Target, a YbaB/EbfC family nucleoid-associated protein from Nocardia: MNAESQGARARQVDEAMSAVRGRAQESRGLVEVETDAYGTITDLRISDAAMSSDAARLAAVISQCHRKAREKAETEAARLLGQLAQDNRPVPTAAKHPQWEEVAPLRITYRM

Starting minibinder, 76 residues: SFLEAFEKAVEKLEEVAKKMSPDLRERFKRLLEKFEEAAKEYRENPGKRKHAEEVIGYVYAKMTSLEALHERELRQ

Backbone model:
Amino acid sequence: MNAESQGARARQVDEAMSAVRGRAQESRGLVEVETDAYGTITDLRISDAAMSSDAARLAAVISQCHRKAREKAETEAARLLGQLAQDNRPVPTAAKHPQWEEVAPLRITYRM
Amino acid sequence: SFLEAFEKAVEKLEEVAKKMSPDLRERFKRLLEKFEEAAKEYRENPGKRKHAEEVIGYVYAKMTSLEALHERELRQ
Repeated sequence: MNAESQGARARQVDEAMSAVRGRAQESRGLVEVETDAYGTITDLRISDAAMSSDAARLAAVISQCHRKAREKAETEAARLLGQLAQDNRPVPTAAKHPQWEEVAPLRITYRM
Repeated sequence: SFLEAFEKAVEKLEEVAKKMSPDLRERFKRLLEKFEEAAKEYRENPGKRKHAEEVIGYVYAKMTSLEALHERELRQ
């Protein structure tokens, strides 16, 4: 096994892991959060009804929803990683999504 | 008030931010700047208060992403 072959496999696994998402909702969908397996928010919806609710509760609900979404993404990432190690084969193409611009750490403040 | 509730929530995250890696701390600082901008708009511009509230909520959610990344780094 040469280094190029190992590098290609590692990149394929990394791409598959970075495509994993976890999604959760709270308050019957009034707050929805989607994250990647690292906890970075990739989609966030806070309804007008949630904005009108008790603000201290809203802050807690956002945190709760984010934690749930992250936990789902982490669980799916662990499952996928176990599957890829078991199969010892390339990442399934059906699971891959088109890659949009990656969120850079410095750009996180522009995603509002 | 809406702002006071989120200021308390952000204050707790600021304590966590002191323990974050330099990269995460810098990202948190930029979010805090956005939070303070929205807080100023909330106080000073009643006509845009609903918009300020939306920005506050979304910025807070982004801050929790950095807390999650910090927690993940601690587990490694």

The site combines target helix residues, including Met51, Ala55, Leu58, Ala59, Ile62 and His66, with strand residues Leu44 and Ile46 and a loop from Ala37 to Ile41. Target Asp48, Arg70 and Glu74 offer charged partners. The binder meets this surface with helices 1 and 3. All structures and binding effects here are computed, and however reasonable they seem, none has been measured.

Each design mutates the incumbent, the best design so far, which is initially the starting binder.

## Design 1: A5D

Binder Ala5, in helix 1, rests against target Ala55 and Ala56. How does aspartate fare here?

Result: Predicted binding is reduced. Asp5 keeps only the Ala56 contact, although binder Glu54 now reaches target Tyr110. This small nonpolar patch probably suits a methyl group better than a larger, charged one.

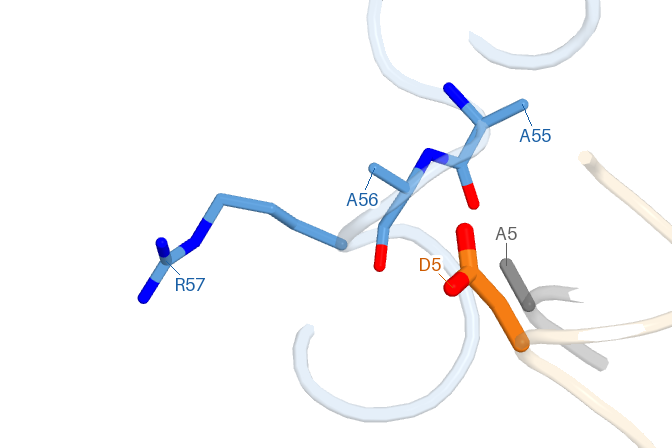
A5D, with the old side chain gray, the new one orange, and target Ala55, Ala56 and Arg57 blue. Only one of the repeated predictions is pictured each time, with dashes for its possible hydrogen bonds; the description keeps to bonds found in a majority of the models.

## Design 2: S65F

Binder Ser65, in helix 3, hydrogen-bonds to the backbone of target Gly39 and Ile41. What does phenylalanine do in its place?

Result: The mutation is predicted to be very harmful, and no reliable binding pose emerges. Phenylalanine lacks the hydroxyl for those bonds, and its ring probably crowds the loop.

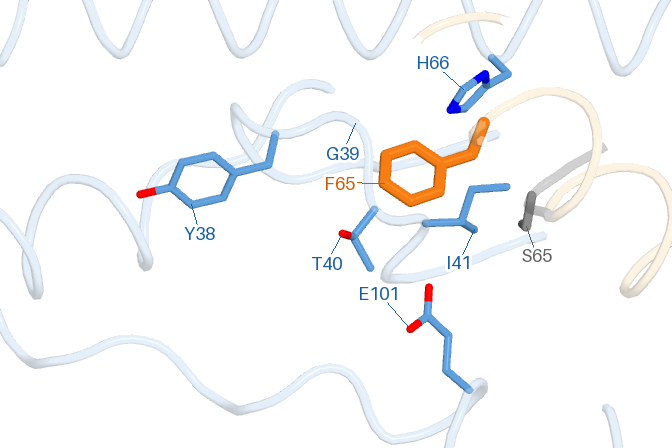
S65F beside target Tyr38, Gly39, Thr40 and Ile41.

## Design 3: K34L

Binder Lys34, in helix 2, makes no consistent contact with the target. What follows from changing it to leucine?

Result: This is a far poorer predicted binder, with no dependable placement on the target. Interface contacts do not explain the loss.

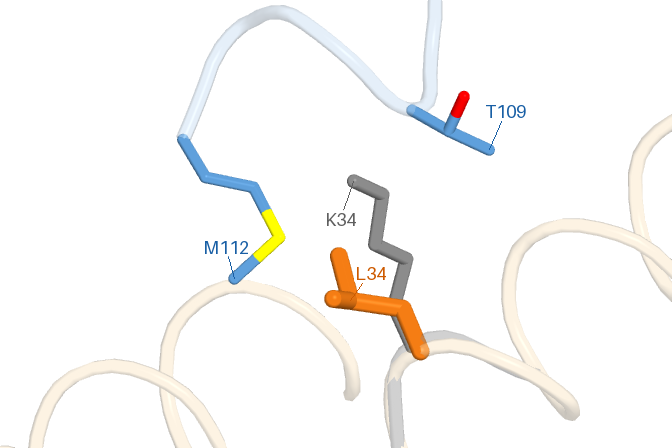
K34L laid onto the incumbent's pose, with target Thr109 and Met112.

## Design 4: Y58P

Binder Tyr58, in helix 3, lies against target Leu44 and Ile46. How does proline compare?

Result: It is expected to reduce affinity sharply, and the pose becomes uncertain. Proline removes the aromatic surface and cannot donate a backbone hydrogen bond, so it may distort the main binding helix.

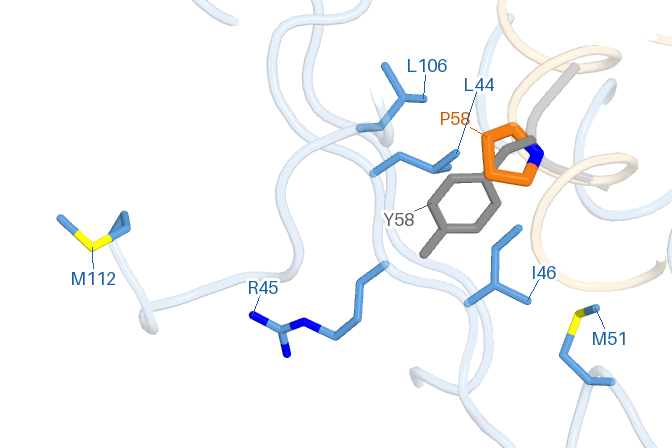
Y58P with target Leu44, Arg45, Ile46 and Met51.

## Design 5: G57V

Binder Gly57, in helix 3, only grazes target Ile46 and Ile62. What happens with valine?

Result: Predicted binding is greatly improved, and this design becomes the incumbent. Val57 packs against target Met51. It probably fills a hydrophobic gap, and replacing flexible glycine may also steady the helix.

Nearby, binder Glu54 no longer sits close to the like charge of target Asp48, and binder Tyr58 leaves target Leu44. Binder Tyr60 switches its hydrogen bond from target Ser63 to the Ala59 backbone.

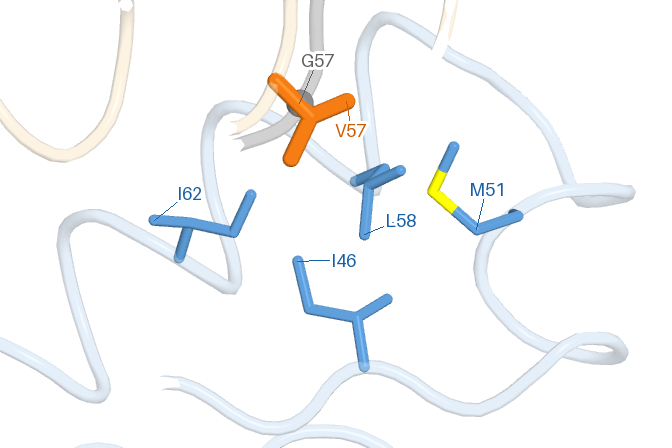
G57V among target Ile46, Met51, Leu58 and Ile62.

## Design 6: V57A

The incumbent's Val57 contacts target Met51. What is the effect of trimming it to alanine?

Result: Predicted binding is essentially unchanged, and valine stays. Ala57 still reaches Met51, though the hydrogen bonds from binder Tyr60 to target Ala59 and binder Thr64 to target His66 disappear. A methyl group seems enough to give the advantage over glycine.

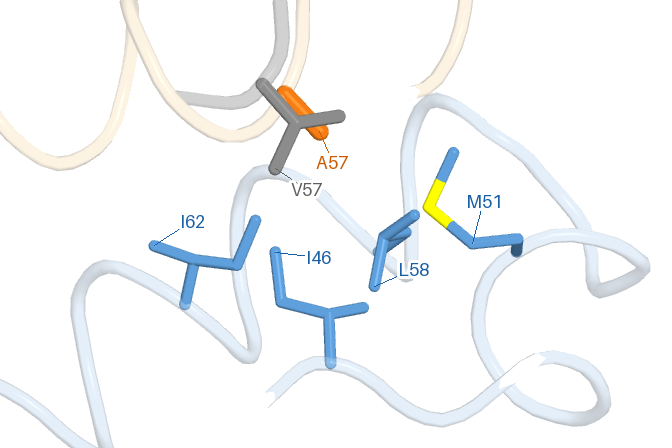
V57A among target Ile46, Met51, Leu58 and Ile62.

## Design 7: A61L

In the incumbent, Ala61 of helix 3 lightly touches target Ile41, Leu44 and Ile62. How does the larger leucine fare?

Result: The mutation is computed to be strongly unfavorable. Leu61 contacts all three residues and target His66, but binder Ser65 loses its bond to the Ile41 backbone. The added bulk may wedge the helix away from the loop, so more contact need not mean a better fit.

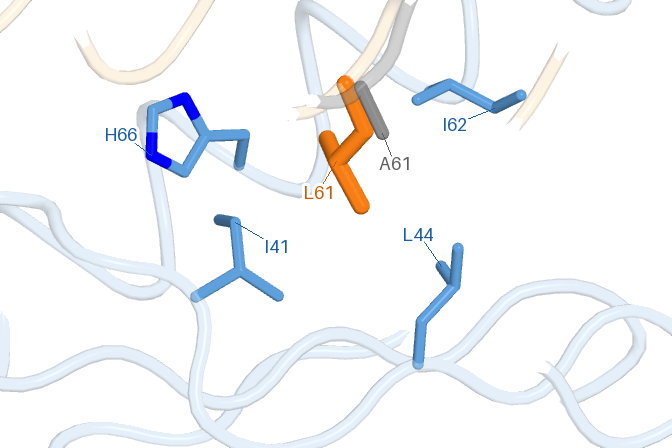
A61L with target Ile41, Leu44, Ile62 and His66.

## Design 8: A5Y

Binder Ala5 still sits against target Ala55 and Ala56. What does tyrosine do here?

Result: The design is a poorer predicted binder. Tyr5 adds a contact with target Ala59, but binder Tyr60 loses its hold on that residue and binder Phe6 leaves target Leu58. As with aspartate, a larger side chain seems to fit less well than alanine.

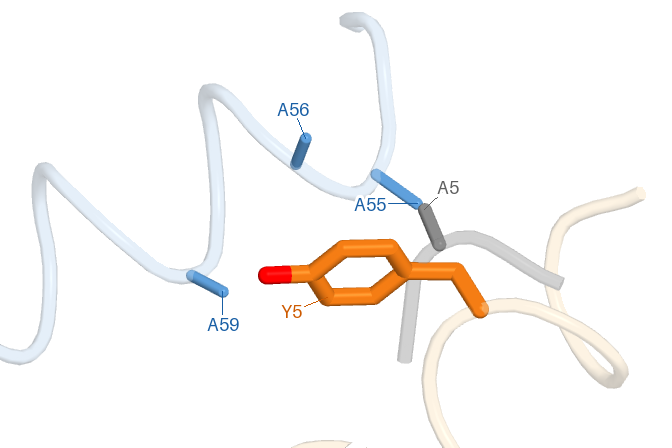
A5Y facing target Ala55, Ala56 and Ala59.

## Design 9: A61D

Binder Ala61 brushes target Ile41, Leu44 and Ile62. What if it becomes aspartate?

Result: Predicted binding is greatly reduced. The binder adopts a different pose, in which Asp61 touches and hydrogen-bonds to target His66. The original nonpolar space probably accommodates neither the extra size nor the charge.

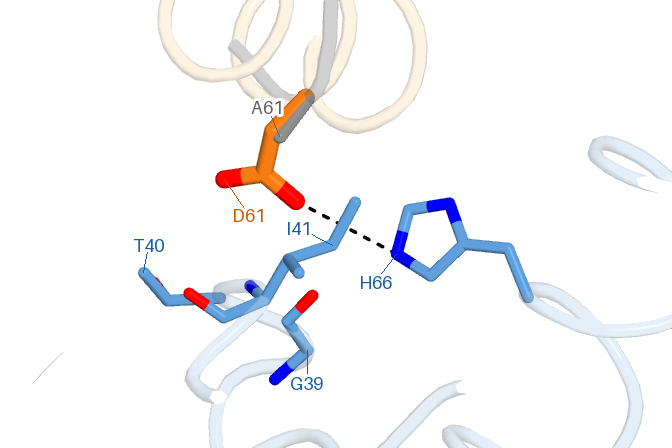
A61D with target Gly39, Thr40, Ile41 and His66, the incumbent laid onto the variant's pose.

## Design 10: R72M

Binder Arg72, in helix 3, hydrogen-bonds to the target's Ala37 backbone, leans on Tyr38 and forms a salt bridge with Glu74. How does methionine compare?

Result: The mutation is predicted to be harmless but brings no gain, so arginine stays. Met72 retains only the Tyr38 contact, suggesting that the polar interactions add little net benefit.

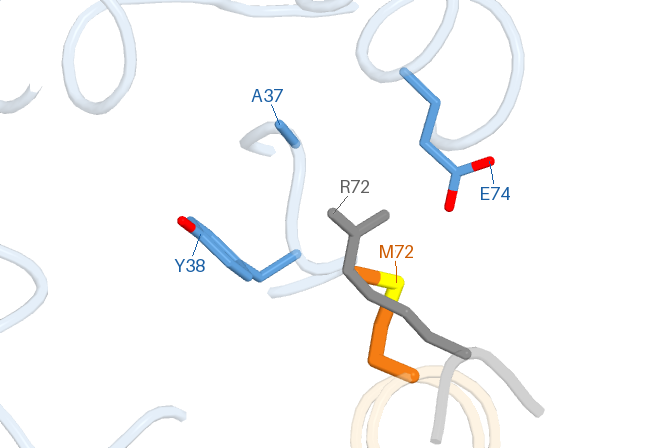
R72M beside target Ala37, Tyr38 and Glu74.

## Design 11: A61R

Binder Ala61 makes only glancing contact with target Ile41, Leu44 and Ile62. What does a long, positive arginine do?

Result: It is expected to reduce affinity severely, and the binder cannot be placed with confidence. Nonpolar, negative and positive replacements all fare badly, which points to limited room.

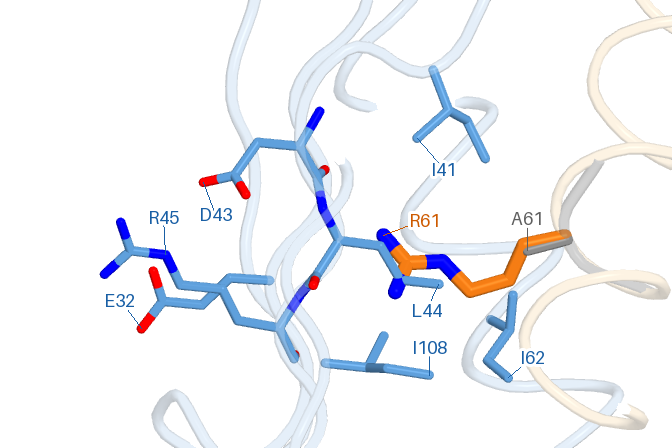
A61R laid onto the incumbent's pose, with target Ile41, Asp43, Leu44 and Ile62.

## Design 12: A9T

Binder Ala9, in helix 1, just reaches target Ala59. What comes of substituting threonine?

Result: The change is computed to be unfavorable. Thr9 touches Ala59 just as lightly, while binder Tyr58 gains target Pro105 and binder Thr64 loses its bond to target His66. These contacts give no clear explanation, though threonine's weaker helix preference may matter.

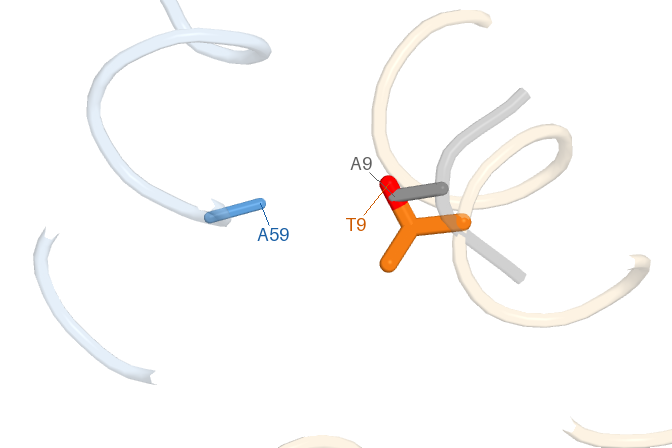
A9T near target Ala59.

## Design 13: F6L

Binder Phe6, in helix 1, covers target Ala55, Leu58 and Ala59. How does leucine perform?

Result: This is a much poorer predicted binder. Leu6 holds only Ala55. Elsewhere, binder Arg27 meets target Trp100, and binder Glu54 again approaches target Asp48. Leucine is hydrophobic but probably too small to span the patch.

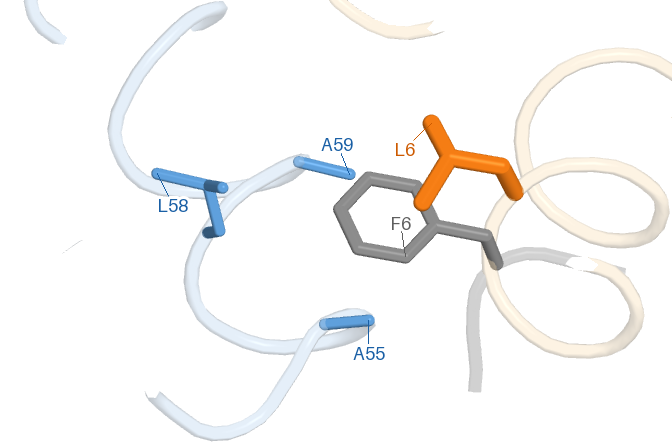
F6L facing target Ala55, Leu58 and Ala59.

## Design 14: L69V

Binder Leu69, in helix 3, rests on target Tyr38. What is the effect of valine?

Result: The mutation is predicted to be harmful. Val69 merely skims target Tyr38 and Thr40, and binder Thr64 loses its bond to target His66. Leucine's length appears necessary for close contact with the ring.

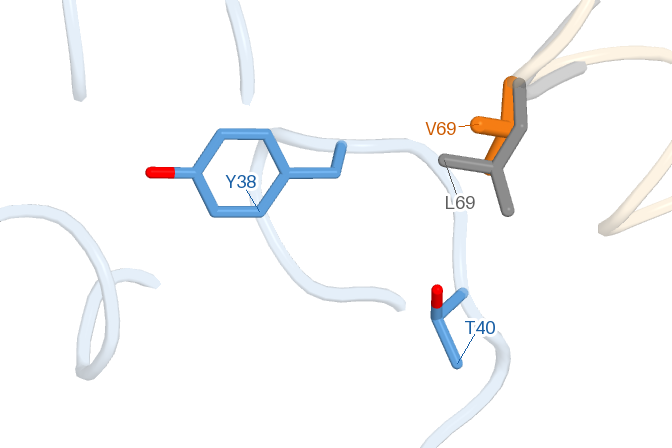
L69V beside target Tyr38 and Thr40.

## Design 15: F6I

Binder Phe6 lies across target Ala55, Leu58 and Ala59. What happens with isoleucine?

Result: Predicted binding is greatly reduced, with no trustworthy pose. Together with F6L, this suggests that the patch needs the ring's breadth and that hydrophobicity alone is insufficient.

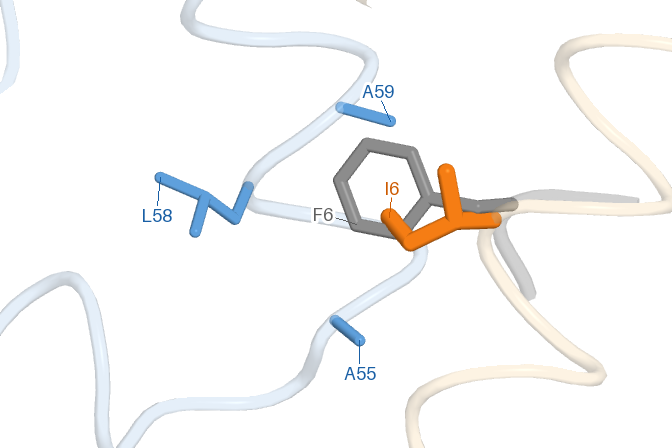
F6I with target Ala55, Leu58 and Ala59.

## Design 16: Y58M

In the incumbent, Tyr58 has only faint contact with target Ile108 and Tyr110. How does methionine fare?

Result: Predicted binding is about the same, and tyrosine stays. Met58 settles against target Leu106, while binder Ser65 loses its bond to target Gly39. The ring seems dispensable, which supports helix distortion as the explanation for Y58P.

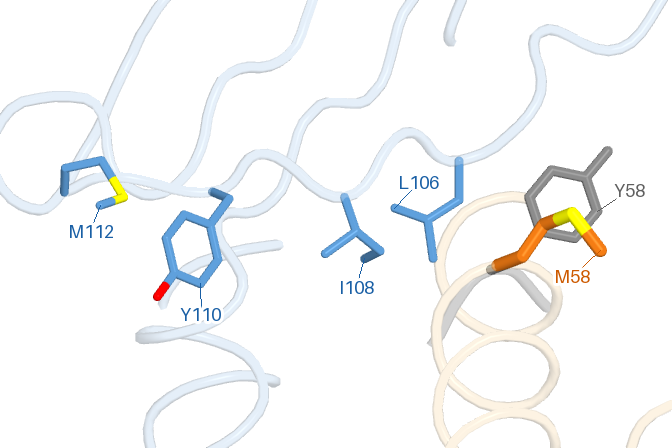
Y58M with target Leu106, Ile108, Tyr110 and Met112.

## Design 17: T64L

Binder Thr64, in helix 3, hydrogen-bonds to target His66. What does leucine do in its place?

Result: It is expected to enhance affinity, and this design becomes the incumbent. Leu64 packs against target Ile62 and Ser63. Binder Ser65 gains contact with target Thr40 but loses its bond to Gly39, and binder Arg72 loses its bond to target Ala37. Nonpolar packing and leucine's helix preference probably outweigh the lost hydrogen bonds.

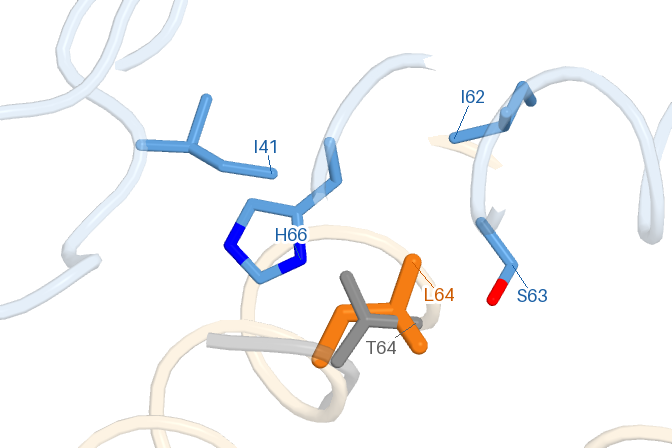
T64L among target Ile41, Ile62, Ser63 and His66.

## What the target wants

The best design carries G57V and T64L and is a far better predicted binder than the start, with a confidently modelled interface.

Its sequence: SFLEAFEKAVEKLEEVAKKMSPDLRERFKRLLEKFEEAAKEYRENPGKRKHAEEVIVYVYAKMLSLEALHERELRQ

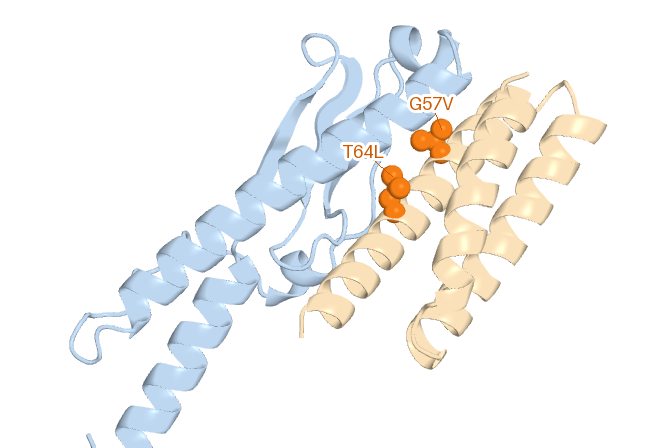
The final complex, with the target pale blue, the binder pale orange, and the G57V and T64L side chains as orange spheres.

In binder helix 1, the predictions favor an aromatic Phe6 across target Ala55, Leu58 and Ala59, with small alanines at positions 5 and 9. Binder Phe2 adds packing but is untested.

In helix 3, they favor valine or alanine at 57 against target Met51, alanine at 61, and leucine at 64 against target Ile62 and Ser63. At the target loop they prefer a small, hydrogen-bonding serine at binder position 65 and a leucine at 69 that reaches target Tyr38. Binder positions 58 and 72 both tolerate methionine. Binder Lys50, Glu71 and Arg75 form salt bridges whose value is untested.

The predictions argue against bulk or charge at binder positions 5 and 61, a large ring at 65, aliphatic replacements for Phe6 and a shorter side chain at 69. They also disfavor poorer helix formers (threonine at 9, glycine at 57, proline at 58) and, for reasons the contacts leave open, leucine at 34.